Minibinder design against a nuclear transport factor 2 family protein

One strand tyrosine of the target stood out in the starting model, where it met both the binder's N-terminus and a loop from the middle of its chain. The target was a nuclear transport factor 2 family protein from Chloroflexota, and the binder was 75 residues long. Every structure and effect on binding here came from computation, with no experiment behind it.

Target sequence: MITNESVSLWLANYVEAWKSYDPDAIGALFSEDAHYYYSPYSEPLEGRETIVASWLENRDKAGTYTAEYRVIATNGNLVVTSGRSSYFEDDGKTLVREYDNVFVIEFDDTGKCSLFKEWYMKNPNNKA

Starting binder: PRAADLTDEQLEEALERFVRRMKASGRRYSLREAFRKALQRLAINYQDDRLLRKAWRYLRRHLPGAEGSDDDFPF

A model of the two together, with the target as the first chain:
Amino acid sequence: MITNESVSLWLANYVEAWKSYDPDAIGALFSEDAHYYYSPYSEPLEGRETIVASWLENRDKAGTYTAEYRVIATNGNLVVTSGRSSYFEDDGKTLVREYDNVFVIEFDDTGKCSLFKEWYMKNPNNKA
Amino acid sequence: PRAADLTDEQLEEALERFVRRMKASGRRYSLREAFRKALQRLAINYQDDRLLRKAWRYLRRHLPGAEGSDDDFPF
């Protein structure tokens, strides 16, 4: 049962899992057989365990990023979001880069993500 | 995108681990196939030509039997 509220909670949990890098929190986002694309041009990561491992291998530095995402369209269990992530120097204040993005997410009948795809574009006016 | 801001050192460390995993598989990969798998597994910023080429050159240098030139680079 997918609502804007349940998806917004999932997005908040996504950001929290990213900030904590807690493997259980990351795993709780995804179905066992989820397909995860870092990019539309790559083959997907297949399965919860692989997704968790990949997140843990590719870590952002604590305290140097923020992100906000919101639902912009739904069709059943398929959801489109837009958002922005911002990256800062070690002071947590000096903006280095930011990206606008779109997620395409499909949820299974238990509310876990079974398909995750991201498109993103870097703000060309950033110093990095 | 999560993990898009890796330093050169962090990227090299991730690529080193990736190459070890590929060697351990026992399977031989073309440079193009290995690069696609790296893009799949590692959160390399696809909009940063310098990082993409660094990953490509690292794989060419460190994967035995991977053949290809910079002319084969897919981006």
């Amino acid at each position: 049962m997918i609502t804007n509220e349940s998806v917004s909670l999932w997005l908040a949990n996504y950001v929290e899992a990213w900030k904590s890098y807690d493997p259980d929190a990351i795993g709780a986002l995804f179905s066992e057989d989820a397909h995860y694309y870092y990019s539309p041009y790559s083959e997907p990561l297949e399965g919860r365990e692989t997704i968790v491992a990949s997140w843990l291998e590719n870590r952002d530095k604590a305290g140097t990023y923020t992100a906000e995402y919101r639902v912009i369209a739904t069709n059943g269990n398929l959801v489109v979001t837009s958002g922005r992530s911002s990256y800062f120097e070690d002071d947590g204040k000096t903006l280095v880069r930011e990206y606008d993005n779109v997620f395409v997410i499909e949820f299974d009948d238990t509310g876990k993500c079974s398909l995750f795809k991201e498109w993103y574009m870097k703000n060309p006016n950033n110093k990095a | 995108p999560r993990a898009a801001d890796l330093t050169d050192e962090q990227l090299e460390e991730a690529l080193e681990r990736f190459v070890r995993r590929m060697k351990a598989s026992g399977r031989r990969y073309s440079l193009r196939e290995a690069f696609r798998k790296a893009l799949q597994r590692l959160a390399i910023n696809y909009q940063d030509d310098r990082l993409l080429r660094k990953a490509w050159r690292y794989l060419r240098r460190h994967l035995p039997g991977a053949e290809g030139s910079d002319d084969d680079f897919p981006f």

All mutations were in the binder, and each candidate was built on, and compared with, the best design so far.

1. Basically, D5->M + A43->K + N45->A + Q47->E pushed predicted binding downward. Originally, these loop residues gave a salt bridge to target R97 (D5), packing against target Y38 and N58 (A43), and hydrogen bonds to target Y99 (N45) and the backbone of Y120 and K122 (Q47). The candidate had no reliable pose, perhaps because several polar anchors changed together.

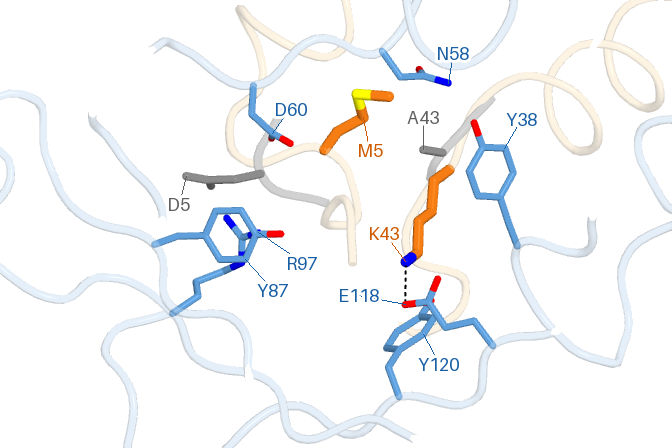
A43->K and D5->M near target Y38, N58 and R97, with old side chains gray, new ones orange and target residues blue. Here and below, any dashes link polar atoms that lie close in one sampled model; the text counts only contacts that most of the models share.

2. Per the model, binding after Q40->A + R41->F, both in helix 2, moved sharply upward. R41 had offered only a backbone hydrogen bond to target S54. F41 kept it, added another to N58, and lay against target L45, T50, A53, S54 and E57. A40 still touched target E43 but gave up P44, and the binder's N-terminus lost some contacts. The ring's cover of this partly nonpolar patch probably outweighed those losses, though it was never tested alone. Both mutations were carried forward.

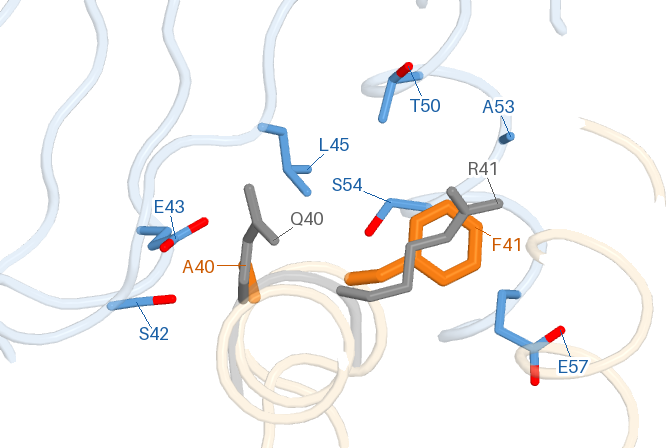
R41->F and Q40->A beside target E43, L45, T50, A53, S54 and E57.

3. The mutant R2->P + L42->Y was classed as strongly affinity-reducing in the prediction. R2, in the N-terminal loop, now only grazed target D60 and Y87, whereas P2 rested against Y99 and Y120. In helix 2, Y42 leaned on target E57 just as L42 had. These contacts did not explain the drop.

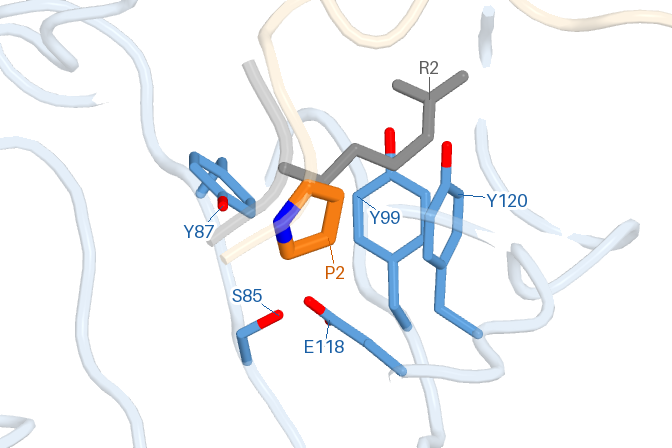
R2->P among target Y87, Y99 and Y120.

4. For R2->K + R36->L + L42->I, the predicted binding outlook was strongly negative. In helix 2, R36 had lain against target E43 and L42 against E57, but the candidate could not be placed with confidence. Removing a positive charge near E43, or putting a beta-branched residue in the helix, may have contributed.

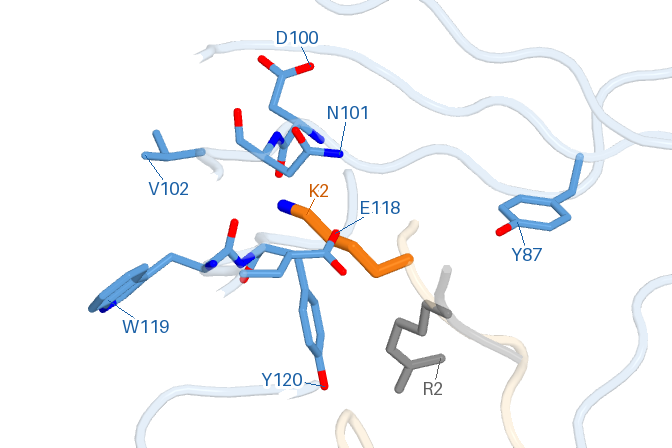
R2->K, laid onto the earlier design's pose, near target Y87, E118 and Y120.

5. R17->N + A40->R + F41->W + A43->L pushed modelled binding far downward. Asparagine could not keep the salt bridge from helix 1 to target E57. The other mutations enlarged side chains that had sat against target E43, the L45 patch and Y38. Crowding was plausible, but no dependable pose emerged to show it.

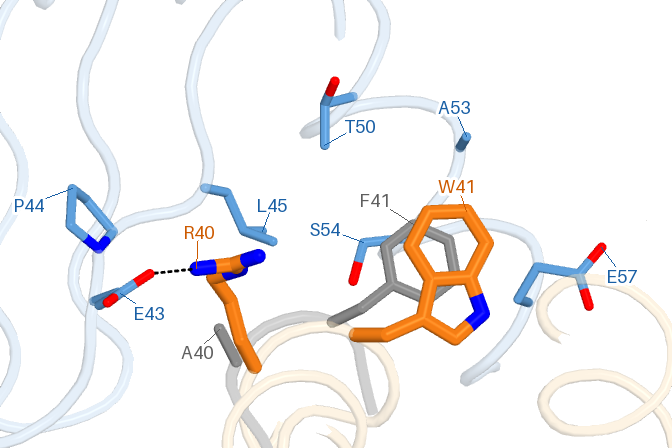
F41->W and A40->R near target E43, L45, A53 and S54.

6. Per the model, binding after R2->N + A3->G + R17->K fell steeply. Unlike the loosely placed arginine, N2 hydrogen-bonded to target S85, Y87 and E118. K17 preserved the salt bridge to target E57, although binder L42 lost touch with that residue. Position 3 remained marginal. Glycine may have loosened the N-terminus, but the contacts gave no clear cause.

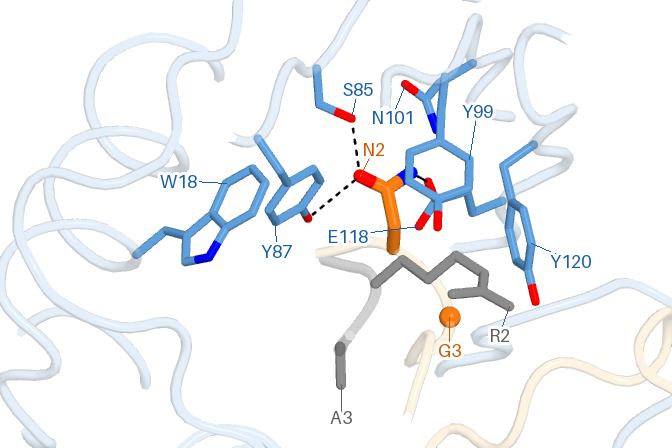
R2->N and A3->G by target S85, Y87, Y99 and E118.

7. R2->Q + L42->Y was classed as affinity-reducing by the calculation. Q2 went beyond arginine's glancing contacts, hydrogen-bonding to target S85 and E118 and nestling against Y87, Y99 and Y120. Y42 again met only target E57. Since position 2 gained contacts, suspicion fell on the bulky tyrosine, without proof.

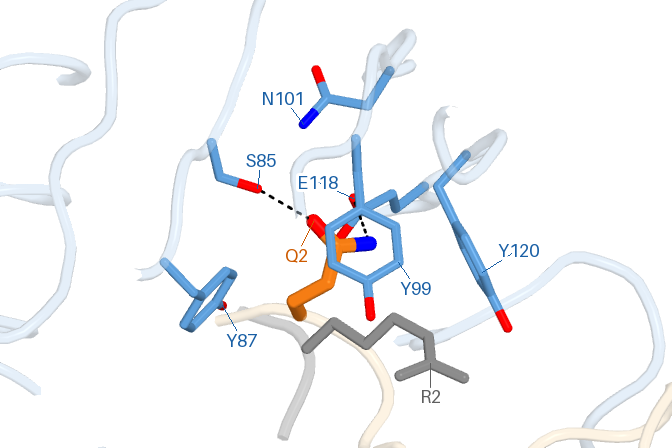
R2->Q among target S85, Y87, Y99, E118 and Y120.

8. The computed outlook for R2->H + D5->F + K37->R was negative. H2 settled against target Y38, and position 5 had no lasting contact before or after. In helix 2, R37 failed to keep the salt bridge from K37 to target E43. That loss was a plausible cause: equal charge did not ensure the same pairing.

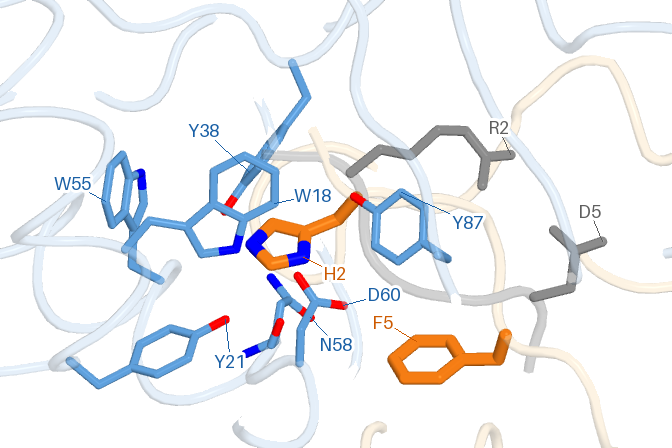
R2->H and D5->F with target W18, Y38, D60 and Y87.

9. Basically, L39->Q + N45->F left predicted binding about where it was. L39, in helix 2, had brushed target S42, and Q39 held no contact. Loop position 45 traded a faint touch on target Y120 for packing against S39 and S42. Binder Y46 shifted from target Y41 to S39 and Y120, and binder P1 regained a backbone hydrogen bond to target Y87. The changes apparently balanced, and neither mutation was kept.

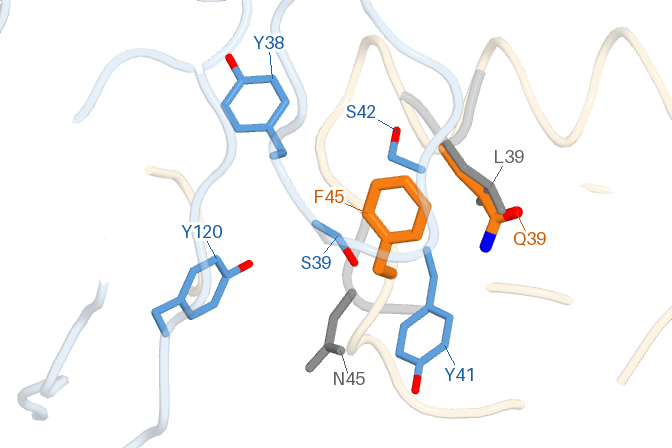
N45->F and L39->Q near target S39, S42 and Y120.

10. Modelled binding after F41->W + L42->I moved far downward. F41 had covered the patch around target L45 and S54, with L42 against target E57, and the candidate had no trustworthy pose. The indole may have been too large, though both substitutions had appeared in earlier unplaced candidates and neither was isolated.

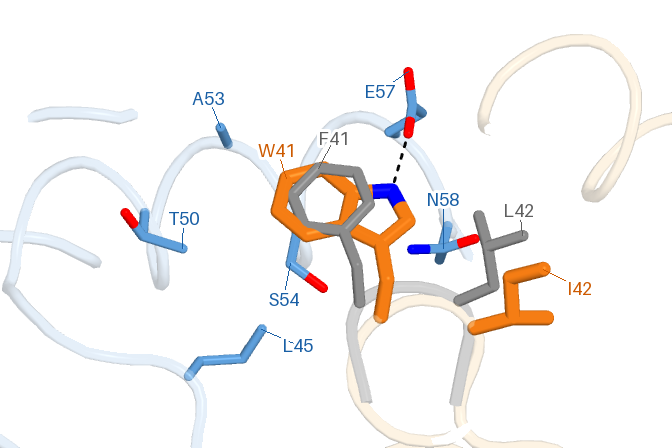
F41->W and L42->I beside target L45, A53, S54 and E57.

11. The prediction classed A40->R + F41->R + K54->R + E67->R as strongly affinity-reducing. Binder K54, in helix 3, and E67, in a loop, had made no steady contact. The likelier trouble was exchanging the small residue by target E43 and the ring on the L45 patch for long, charged chains. The pose was too uncertain to confirm this.

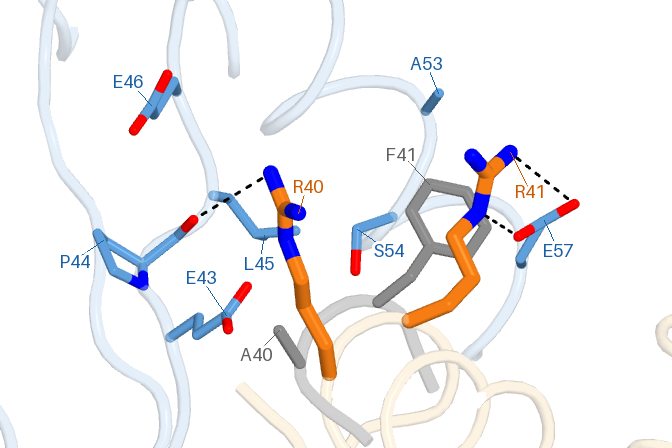
F41->R and A40->R near target E43, L45, S54 and E57.

12. For P1->L + L42->Y, the predicted outlook was strongly negative. L1 kept proline's packing against target W18 and W55, adding Y38 and a backbone hydrogen bond to Y14. Binder R21 gained a salt bridge to target E57, which Y42 still touched. The contacts left the decline unexplained, but every candidate carrying Y42 had fared worse.

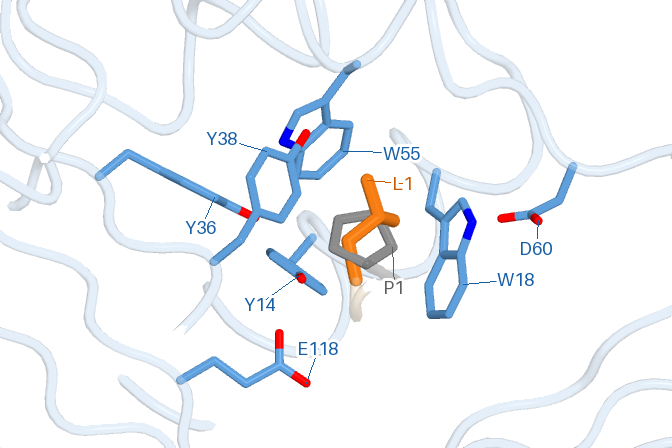
P1->L among target Y14, W18, Y38 and W55.

13. Basically, R2->Q + A4->K + L6->Y + R61->E pushed computed binding upward. Q2 again hydrogen-bonded to target S85 and E118, between Y87 and Y99. Loop positions 4 and 6, previously idle, both reached target N58, K4 by packing and Y6 by a hydrogen bond. Position 61, in helix 3, stayed clear of the target, and binder R36 let go of target E43. Firmer anchoring of the N-terminus probably helped, and the return of Q2 added to the suspicion against Y42 in candidate 7. All four mutations were carried forward.

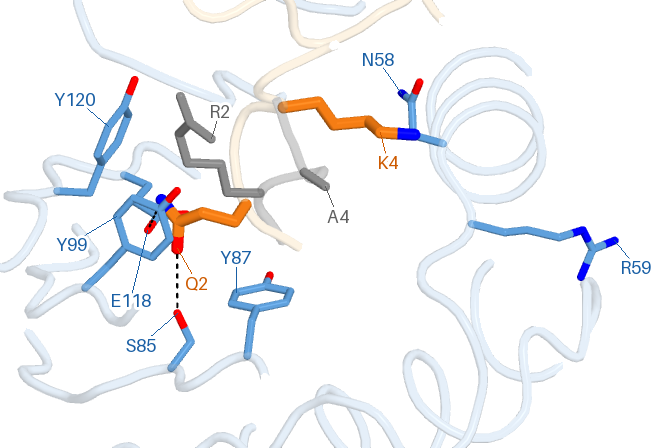
R2->Q and A4->K with target N58, S85, Y87, Y99 and E118.

14. Per the model, binding after A14->G + A40->H + N45->F dropped sharply. A14 and N45 had only skimmed target E57 and Y120, while A40 sat against target E43. No convincing pose was found. F45 had been tolerated in candidate 9, so a glycine weakening helix 1 or a histidine crowding E43 seemed likelier causes.

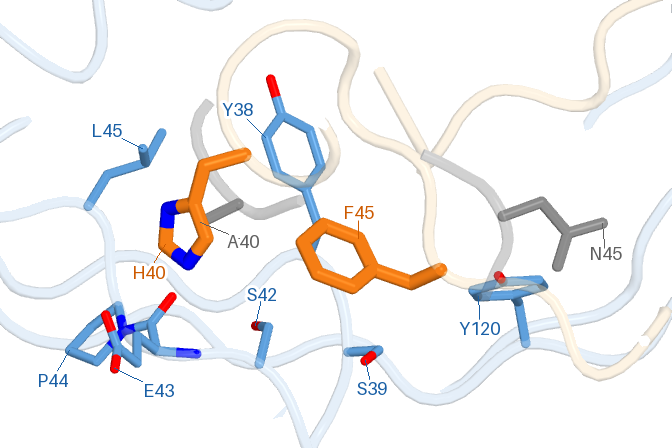
A40->H and N45->F near target S39, E43 and Y120.

15. M22->A + L42->A + D48->N was classed as affinity-enhancing in the prediction. Positions 22, in helix 1, and 48, in a loop, had no stable contact either way. A42 gave up leucine's packing on target E57 and just grazed N58. Binder K4 gained a salt bridge to target D60 and a hydrogen bond to the N58 backbone. Binder R17 exchanged its salt bridge with target E57 for a hydrogen bond to that residue's backbone, and binder Q2 lost its bond to target E118. The smaller residue 42 may have let its neighbours settle. All three mutations were carried forward.

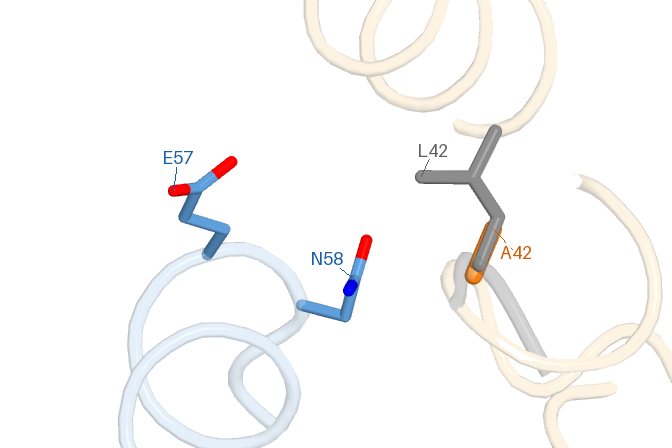
L42->A beside target E57 and N58.

16. The modelled outlook for K37->A + Y46->R was neutral. A37 lost the salt bridge to target E43. Loop residue Y46 had touched target S39, Y41 and Y120, whereas R46 lay against Y41 and S42, and binder Q2 picked up Y120. The bridge was evidently dispensable here or compensated, which weakened the explanation for candidate 8. Neither mutation was kept.

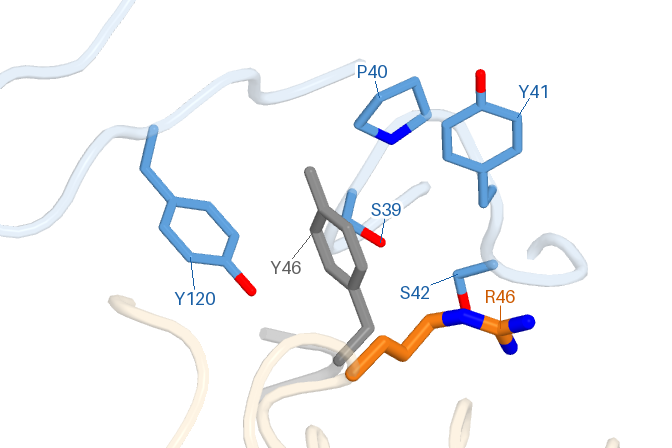
Y46->R by target S39, Y41, S42 and Y120.

17. A14->V + R21->W + F41->Y + N45->Q pushed predicted binding far downward. V14 and Q45 behaved like their predecessors, but W21, in helix 1, lost arginine's salt bridge to target E57, although binder R17 regained one. Y41 kept the backbone hydrogen bonds yet no longer reached target L45, T50 or A53, and binder K37 parted from target E43. The added hydroxyl may have suited that patch poorly.

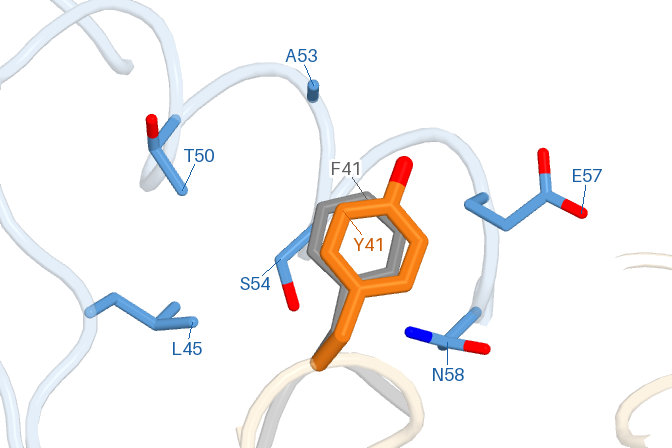
F41->Y near target L45, T50, A53, S54 and E57.

The best design overall was candidate 15, which had a confidently modelled interface and far better predicted binding than the start. It carried R2->Q + A4->K + L6->Y + M22->A + Q40->A + R41->F + L42->A + D48->N + R61->E.

Final binder: PQAKDYTDEQLEEALERFVRRAKASGRRYSLREAFRKALAFAAINYQNDRLLRKAWRYLREHLPGAEGSDDDFPF

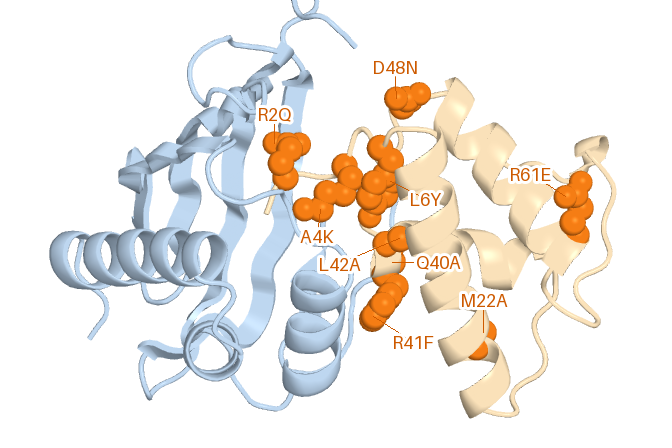
The whole final complex, with the target pale blue, the binder pale orange and side chains that differ from the start as orange spheres.

The predictions favored phenylalanine at binder position 41, covering target L45, T50, A53, S54 and E57, with alanines on either side. At the N-terminus, they favored P1 against target Y14, W18 and W55, a neutral glutamine at 2 by target S85, Y87 and Y99, and K4 and Y6 reaching target N58, with the lysine also pairing with D60. Binder R17 and R21 met the acidic target E57, while binder N45, Y46 and Q47 gathered on target Y120. Positions 37, 45 and 46 tolerated some change. The substitutions to avoid were tryptophan, tyrosine or arginine at 41, arginine or histidine at 40, and tyrosine or isoleucine at 42. Each was tested only alongside other mutations, and extra contacts alone did not ensure better predicted binding.